Substitutions in a minibinder against a DUF3793 family protein

The target was a DUF3793 family protein from Bacillota.

Target sequence: MKKDKFKQNKLSDQIVKYCSPTLAGLKSGNVFSVPCEDLQDMQYEIRSLNQRLAAKGIKIIPLRYSCKRCLLYVFRPTALKCDLADEQAYKILKDLGYKSCHPGECIGSLLKRLNSSRQFPHEIGLFLGYPPEDVCGYIKNKGKRSKCTGHWQVYGDENVALARFESFKRCTQIFCKMAALGLPIEELAVAG

Starting binder sequence: MTEEHKAELRQIHQDFLDALQAVDDDYEASGGGMSKEEYQRKRRQKRADYEDSLEALEKKVAQ

The two are predicted to dock like this:
Amino acid sequence: MKKDKFKQNKLSDQIVKYCSPTLAGLKSGNVFSVPCEDLQDMQYEIRSLNQRLAAKGIKIIPLRYSCKRCLLYVFRPTALKCDLADEQAYKILKDLGYKSCHPGECIGSLLKRLNSSRQFPHEIGLFLGYPPEDVCGYIKNKGKRSKCTGHWQVYGDENVALARFESFKRCTQIFCKMAALGLPIEELAVAG
Amino acid sequence: MTEEHKAELRQIHQDFLDALQAVDDDYEASGGGMSKEEYQRKRRQKRADYEDSLEALEKKVAQ
Repeated sequence: MKKDKFKQNKLSDQIVKYCSPTLAGLKSGNVFSVPCEDLQDMQYEIRSLNQRLAAKGIKIIPLRYSCKRCLLYVFRPTALKCDLADEQAYKILKDLGYKSCHPGECIGSLLKRLNSSRQFPHEIGLFLGYPPEDVCGYIKNKGKRSKCTGHWQVYGDENVALARFESFKRCTQIFCKMAALGLPIEELAVAG
Repeated sequence: MTEEHKAELRQIHQDFLDALQAVDDDYEASGGGMSKEEYQRKRRQKRADYEDSLEALEKKVAQ
């Protein structure tokens, strides 16, 4: 029996709010945290959304459940494969103990690191479509001396990064308005 | 949203995918003649065009 959660705060609305760049095909993935009173209800909603989004090449997996909150990863496996094949990305992962660049194995290793440490693993940016140069810079500088900050802290080309941040903001605003007009999430999502 | 508006959105998505594929095909066909920087710039332009189309549709639907 499901207790009355806010009906207008469906998981799909939260995904549009936090993951529109991934829905629009502008980056390989997004993560976000949501309240989760009933894990089985959340798992059912994730399964349902995965069925609706599969034709668009998007997958949703839970990364962690703690303190009545669920950390969700929404991503495009094909885009992730390309991102993790990047030479610098692979070097970062290898230096951190990852054994391959295969997306499933990398996600498995990320999950283990999330469970074995209270510190959020900073290499997660490679799973979110962040430039490897900026992820490397963040790790080396311990989050200091960035050129600017948006969806991530920038150590590389500031102009390229700022253009990407504006693109994500613009896309999110458009998609949120369309969703409010009744467009379902699978219609918003770009195939790929 | 009307069915015509939904169809227009699907066309905008298809045009975007086609535009990116064309840039990717040109890069591959260049055999190293197109730099990685030029390739990425062309992809960014196609993304910007897509966003312009999305915004135009959103404004049309909001009227």

All structures and binding outcomes described here were computed, and none was measured in a laboratory.

1. Introducing His13Ile/Tyr50Phe into the starting binder greatly decreased its predicted affinity. His13, on the binder's first helix, had hydrogen-bonded to the backbone of target Leu188 and rested against Leu188 and Val190, while Tyr50, on the second helix, only grazed the target. The candidate could not be placed reliably, and the two effects could not be separated. The starting binder remained the working design.

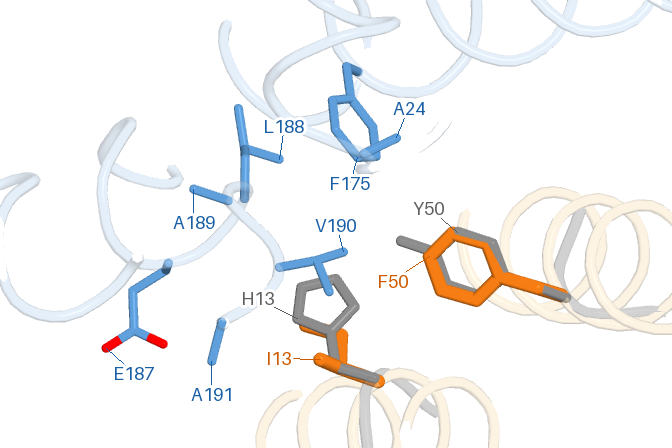
His13Ile/Tyr50Phe overlaid on the earlier pose, with old side chains in gray, new ones in orange and target residues, including Ala24, Leu188 and Val190, in blue. In every panel, a dashed line is a polar contact in that particular model; only those that persist from model to model count as bonds in the text.

2. The computed effect of His13Phe on binding, judged against the working design, was a large reduction. Again no dependable complex emerged. Phenylalanine keeps a ring but lacks the nitrogens that let histidine hydrogen-bond, so it may have been too nonpolar or too bulky beside the target backbone.

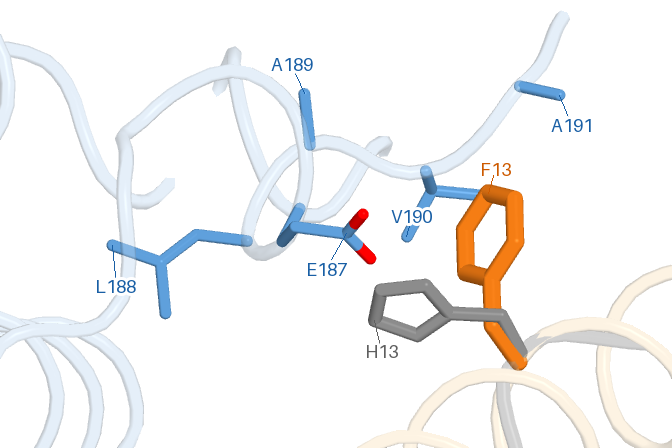
His13Phe overlaid on the earlier pose, beside target residues Glu187 to Ala191.

3. His13Asn was flagged as lowering predicted affinity, and its binding mode was uncertain. Asparagine can donate a hydrogen bond but has less reach than histidine, which suggested that polarity alone was not enough here.

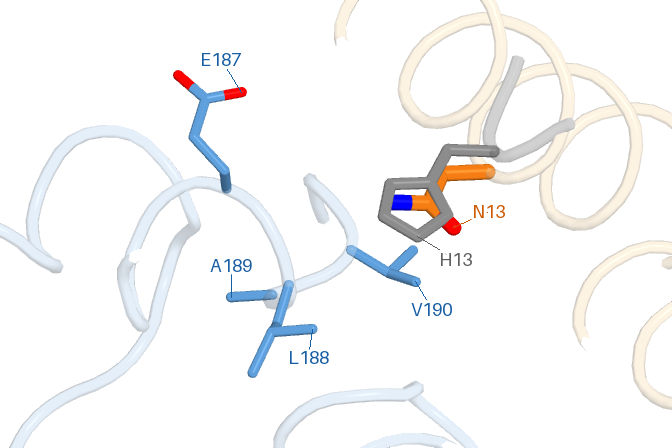
His13Asn beside target Glu187, Leu188, Ala189 and Val190.

4. The expected effect of Arg47Lys/Glu58Trp was much stronger binding. On the second helix, Lys47 leaned on target Leu26 as the arginine had. Glu58 had lain against target Ile174 and Lys177, whereas Trp58 covered Lys177, Met178 and Leu181, and binder Val61 lost touch with Leu181. A broad indole ring plausibly suited this largely nonpolar helix face, although neither substitution was tested alone. The candidate became the working design.

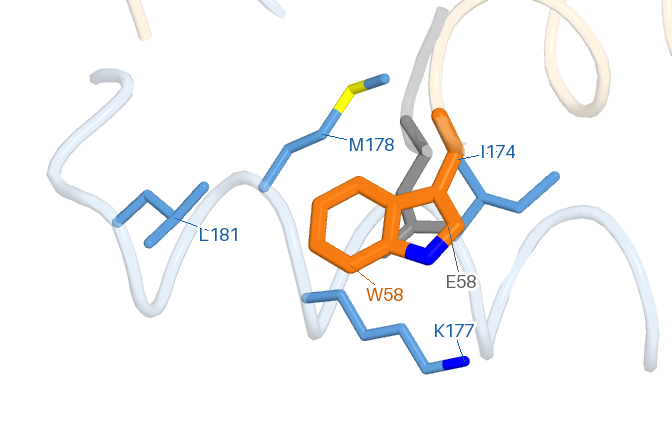
Glu58Trp with target Ile174, Lys177, Met178 and Leu181.

5. Predicted binding by the Glu51Val candidate far surpassed that of the working design. Glu51, on the second helix, had formed a hydrogen bond with target Ser167 and a salt bridge with Arg170. Valine gave up both and nestled against Leu26 and Arg170. Binder Leu54 also reached target Cys171, and Glu55 and Trp58 reached Ile174, while His13 lost its hydrogen bond and Met1 left target Leu183. Partly burying a carboxylate strips away its water, a cost that may have outweighed the polar bonds. Val51 was carried forward with Lys47 and Trp58.

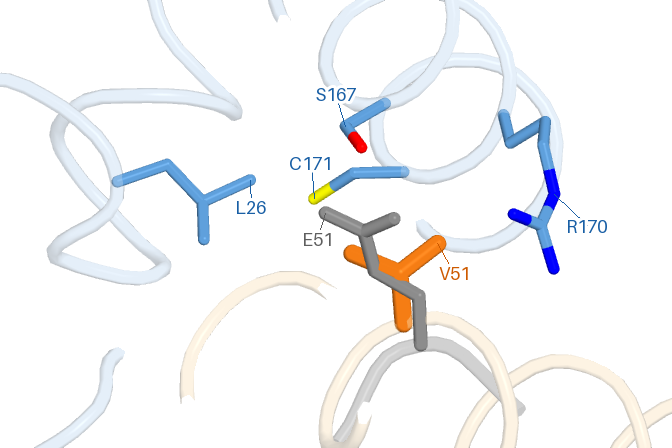
Glu51Val among target Leu26, Ser167, Arg170 and Cys171.

6. Next came Lys47His/Tyr50His, which left modelled binding about the same. His47 kept the contact with target Leu26, and His50, like the tyrosine, only skimmed the surface. Binder His13 regained its hydrogen bond, but Leu54 parted from target Cys171 and Ile174. Such gains and losses may have balanced, and the pair was not kept.

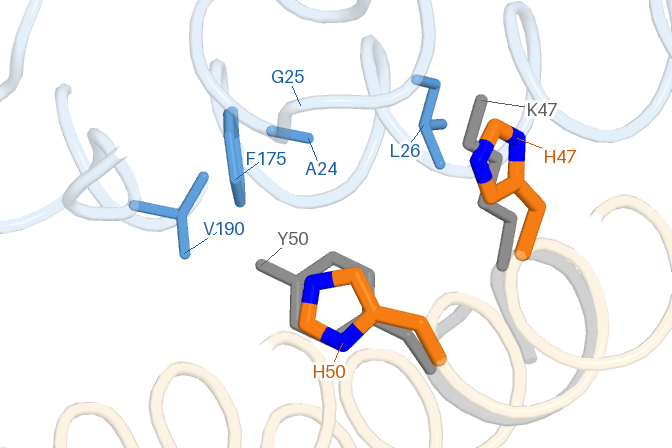
Lys47His/Tyr50His near target Ala24, Gly25, Leu26, Phe175 and Val190.

7. Introducing Leu17Met/Val51Trp sharply decreased predicted affinity. Leu17, on the first helix, had touched target Val190 and Ala191, and Val51 had sat against Leu26 and Arg170. Tryptophan may have been too large for the valine's niche, but there was no trustworthy pose to confirm this, and the methionine could also have contributed.

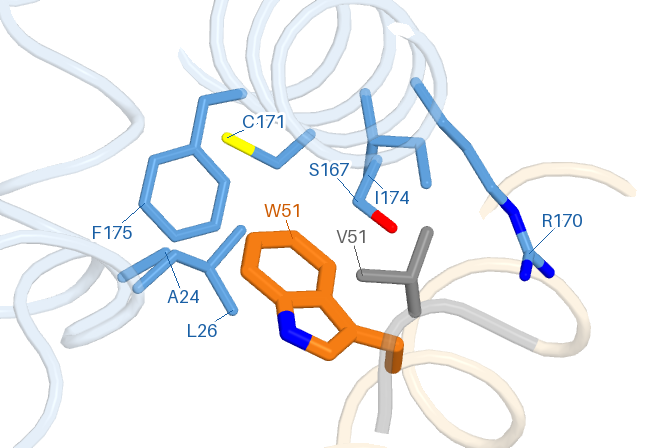
Val51Trp with target residues including Leu26, Ser167, Arg170 and Cys171.

8. Judged against the working design, the computed effect of Glu8Asp/Glu55Thr was neutral. Position 8, on the first helix, had no lasting contact with the target in either form. On the second helix, Thr55 replaced a salt bridge to target Arg170 with a hydrogen bond and no longer touched Ile174. A negative charge at position 55 thus seemed dispensable, though the working design stayed as it was.

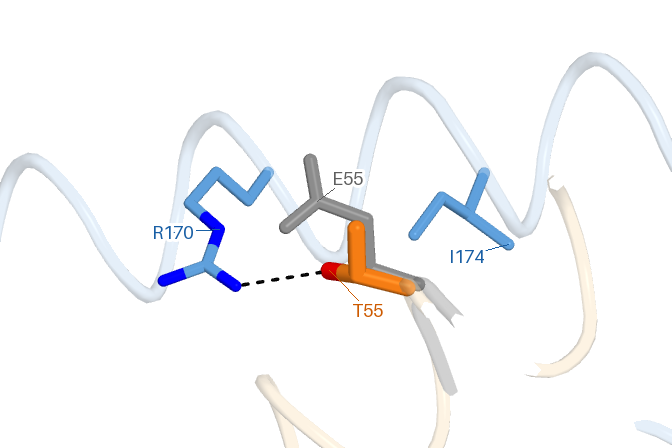
Glu55Thr beside target Arg170 and Ile174.

9. His13Gln/Tyr50Phe registered as level in predicted affinity and was not adopted. Gln13 hydrogen-bonded to the backbone of target Glu187 and Leu188 while still touching Val190, and Phe50 settled more closely on Ala24 and Val190 than tyrosine had. Glutamine has a reach similar to histidine's, which may explain its tolerance. The result also hinted that isoleucine caused the loss in candidate 1, although the surrounding sequence had since changed.

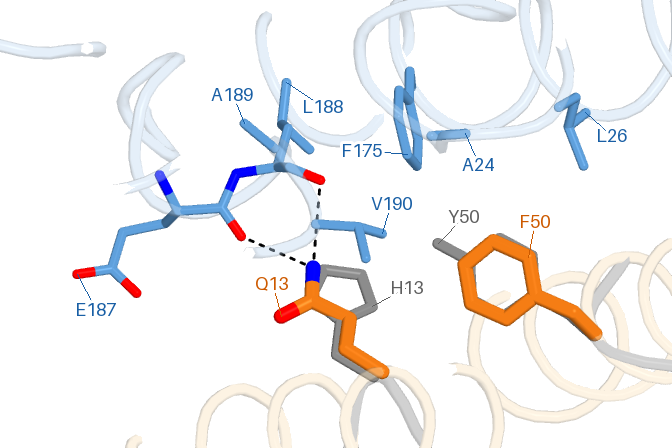
His13Gln/Tyr50Phe with target residues including Ala24, Glu187, Leu188 and Val190.

10. With Phe16Tyr/Lys36Leu, binding was expected to be neither stronger nor weaker. Tyr16, on the first helix, stayed against target Val190 and added hydrogen bonds to the backbone of Ala24 and Gly25. Leu36, on the second, forfeited the lysine's salt bridge with target Asp86. Either the changes offset each other or both mattered little, and neither was retained.

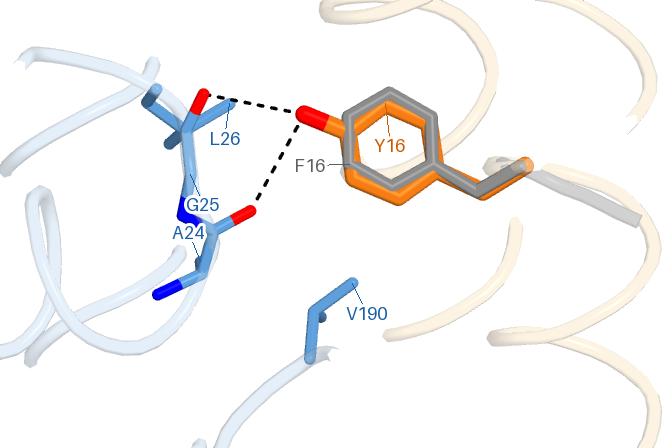
Phe16Tyr near target Ala24, Gly25, Leu26 and Val190.

11. Modelled binding by the Met1Phe/His13Val candidate trailed that of the working design. In the binder's opening loop, Phe1 spread over target Met178, Leu181 and Leu183, where methionine had touched only Met178. Val13 kept the contact with target Val190 but lost Leu188. Given the earlier candidates, the short, nonpolar valine was the likelier cause, though it was not isolated.

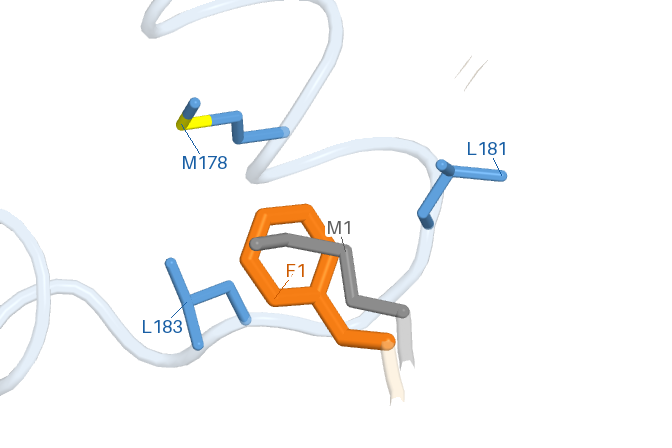
Met1Phe beside target Met178, Leu181 and Leu183.

12. The following candidate carried Arg44Leu/Glu55Asp, which made little difference to predicted binding. On the second helix, Leu44 still met target Arg164 but no longer Val160. The shorter Asp55 lost the salt bridge and merely brushed target Arg170 and Ile174, again suggesting that this bridge contributed little. The pair was set aside.

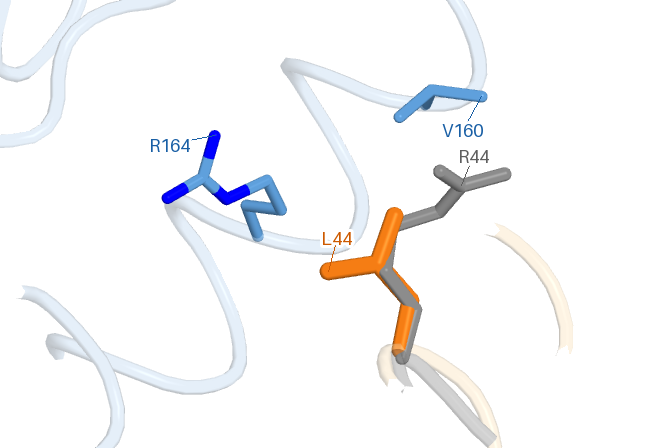
Arg44Leu with target Val160 and Arg164.

13. Introducing Leu54Phe/Glu55Arg lowered computed affinity by a wide margin, and no reliable bound arrangement was found. Leu54 had been tucked against target Cys171, Ile174 and Phe175, where a phenyl ring might not fit. Arg55 put a positive charge where glutamate had paired with target Arg170. Crowding, repulsion or both could have been responsible.

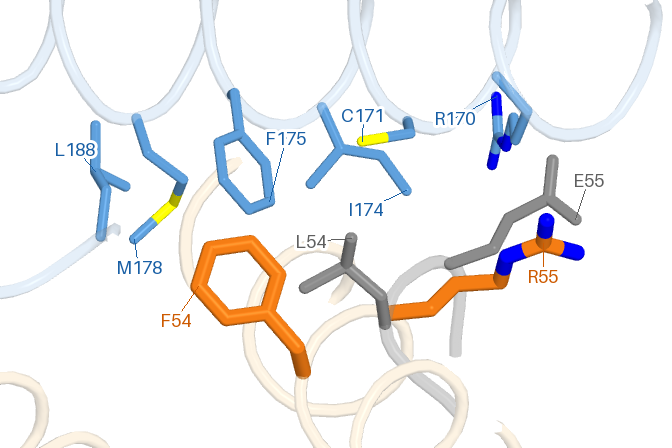
Leu54Phe/Glu55Arg with target residues including Arg170, Cys171, Ile174 and Phe175.

14. The predicted effect of Leu17Phe/Leu57Phe, relative to the working design, was neutral. Phe17 shifted from target Val190 and Ala191 to Ala191 and Gly192, at the end of the chain, and Phe57, on the second helix, met Met178 more loosely than leucine had. New contacts elsewhere, including a salt bridge from binder Arg10 to target Glu187, may have compensated. Both leucines were kept.

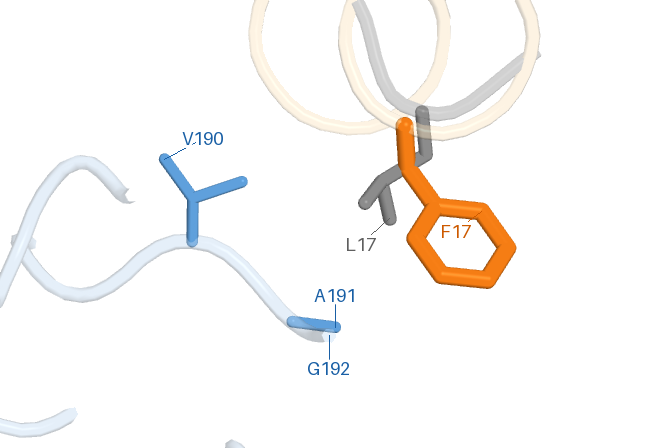
Leu17Phe beside target Val190, Ala191 and Gly192.

15. For His13Gln/Glu55Thr, predicted affinity was essentially flat. Gln13 again bonded to the backbone of target Glu187 and Leu188, and Thr55 to Arg170, while binder Leu54 slipped off target Cys171 and Ile174. Each substitution had now been tolerated in two different pairings, but neither entered the working design.

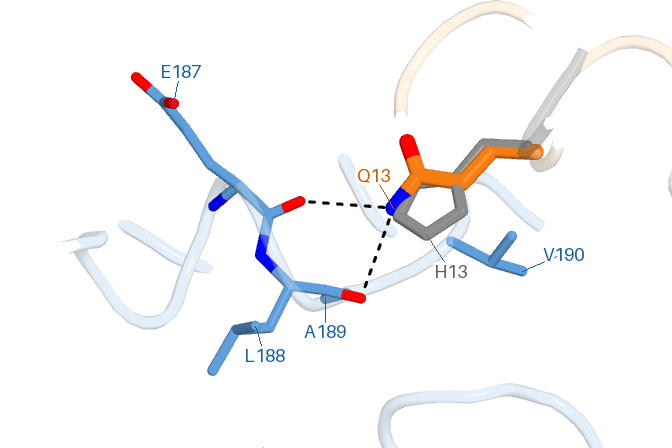
His13Gln beside target Glu187, Leu188, Ala189 and Val190.

16. Leu54Val was expected to leave binding about as strong as before. The smaller side chain held on to target Ile174 but fell short of Cys171 and Phe175, while binder Met1 and Tyr50 gained contacts with target Leu183 and Val190, respectively. Filling this site completely did not appear essential. The substitution was not carried forward.

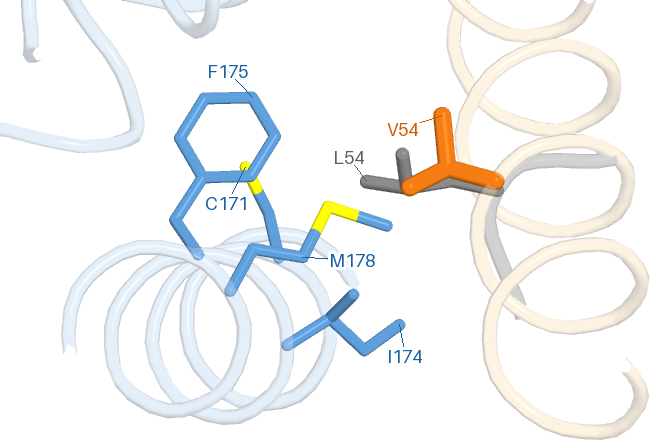
Leu54Val among target Cys171, Ile174, Phe175 and Met178.

The best design overall was candidate 5, which carried Arg47Lys/Glu51Val/Glu58Trp and was predicted to bind far better than the starting binder, with a confidently modelled interface.

Final sequence: MTEEHKAELRQIHQDFLDALQAVDDDYEASGGGMSKEEYQRKRRQKKADYVDSLEALWKKVAQ

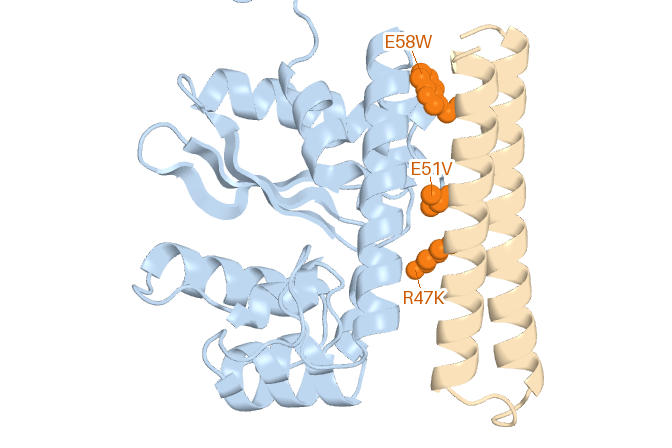
The whole final complex, with the target in pale blue, the binder in pale orange and the Arg47Lys/Glu51Val/Glu58Trp side chains as orange spheres.

Against this target, the predictions favored nonpolar side chains of suitable size along the binder's second helix. The clearest case was a compact valine at position 51, against target Leu26 and Arg170, even at the price of a salt bridge. Tryptophan at 58, spanning target Ile174 to Leu181, was favored together with Lys47, and leucine or valine served at 54. On the first helix, the predictions favored histidine or glutamine at 13, both polar and long enough to reach the backbone of target Leu188. Binder positions 16, 44, 47, 50 and 57 accepted the alternatives tried in the improved design, and 55 accepted threonine or aspartate.

The predictions disfavored phenylalanine and asparagine at 13. On the less direct evidence of paired substitutions, they also argued against isoleucine or valine at 13, bulky rings at 51 and 54, and a positive charge at 55, facing target Arg170.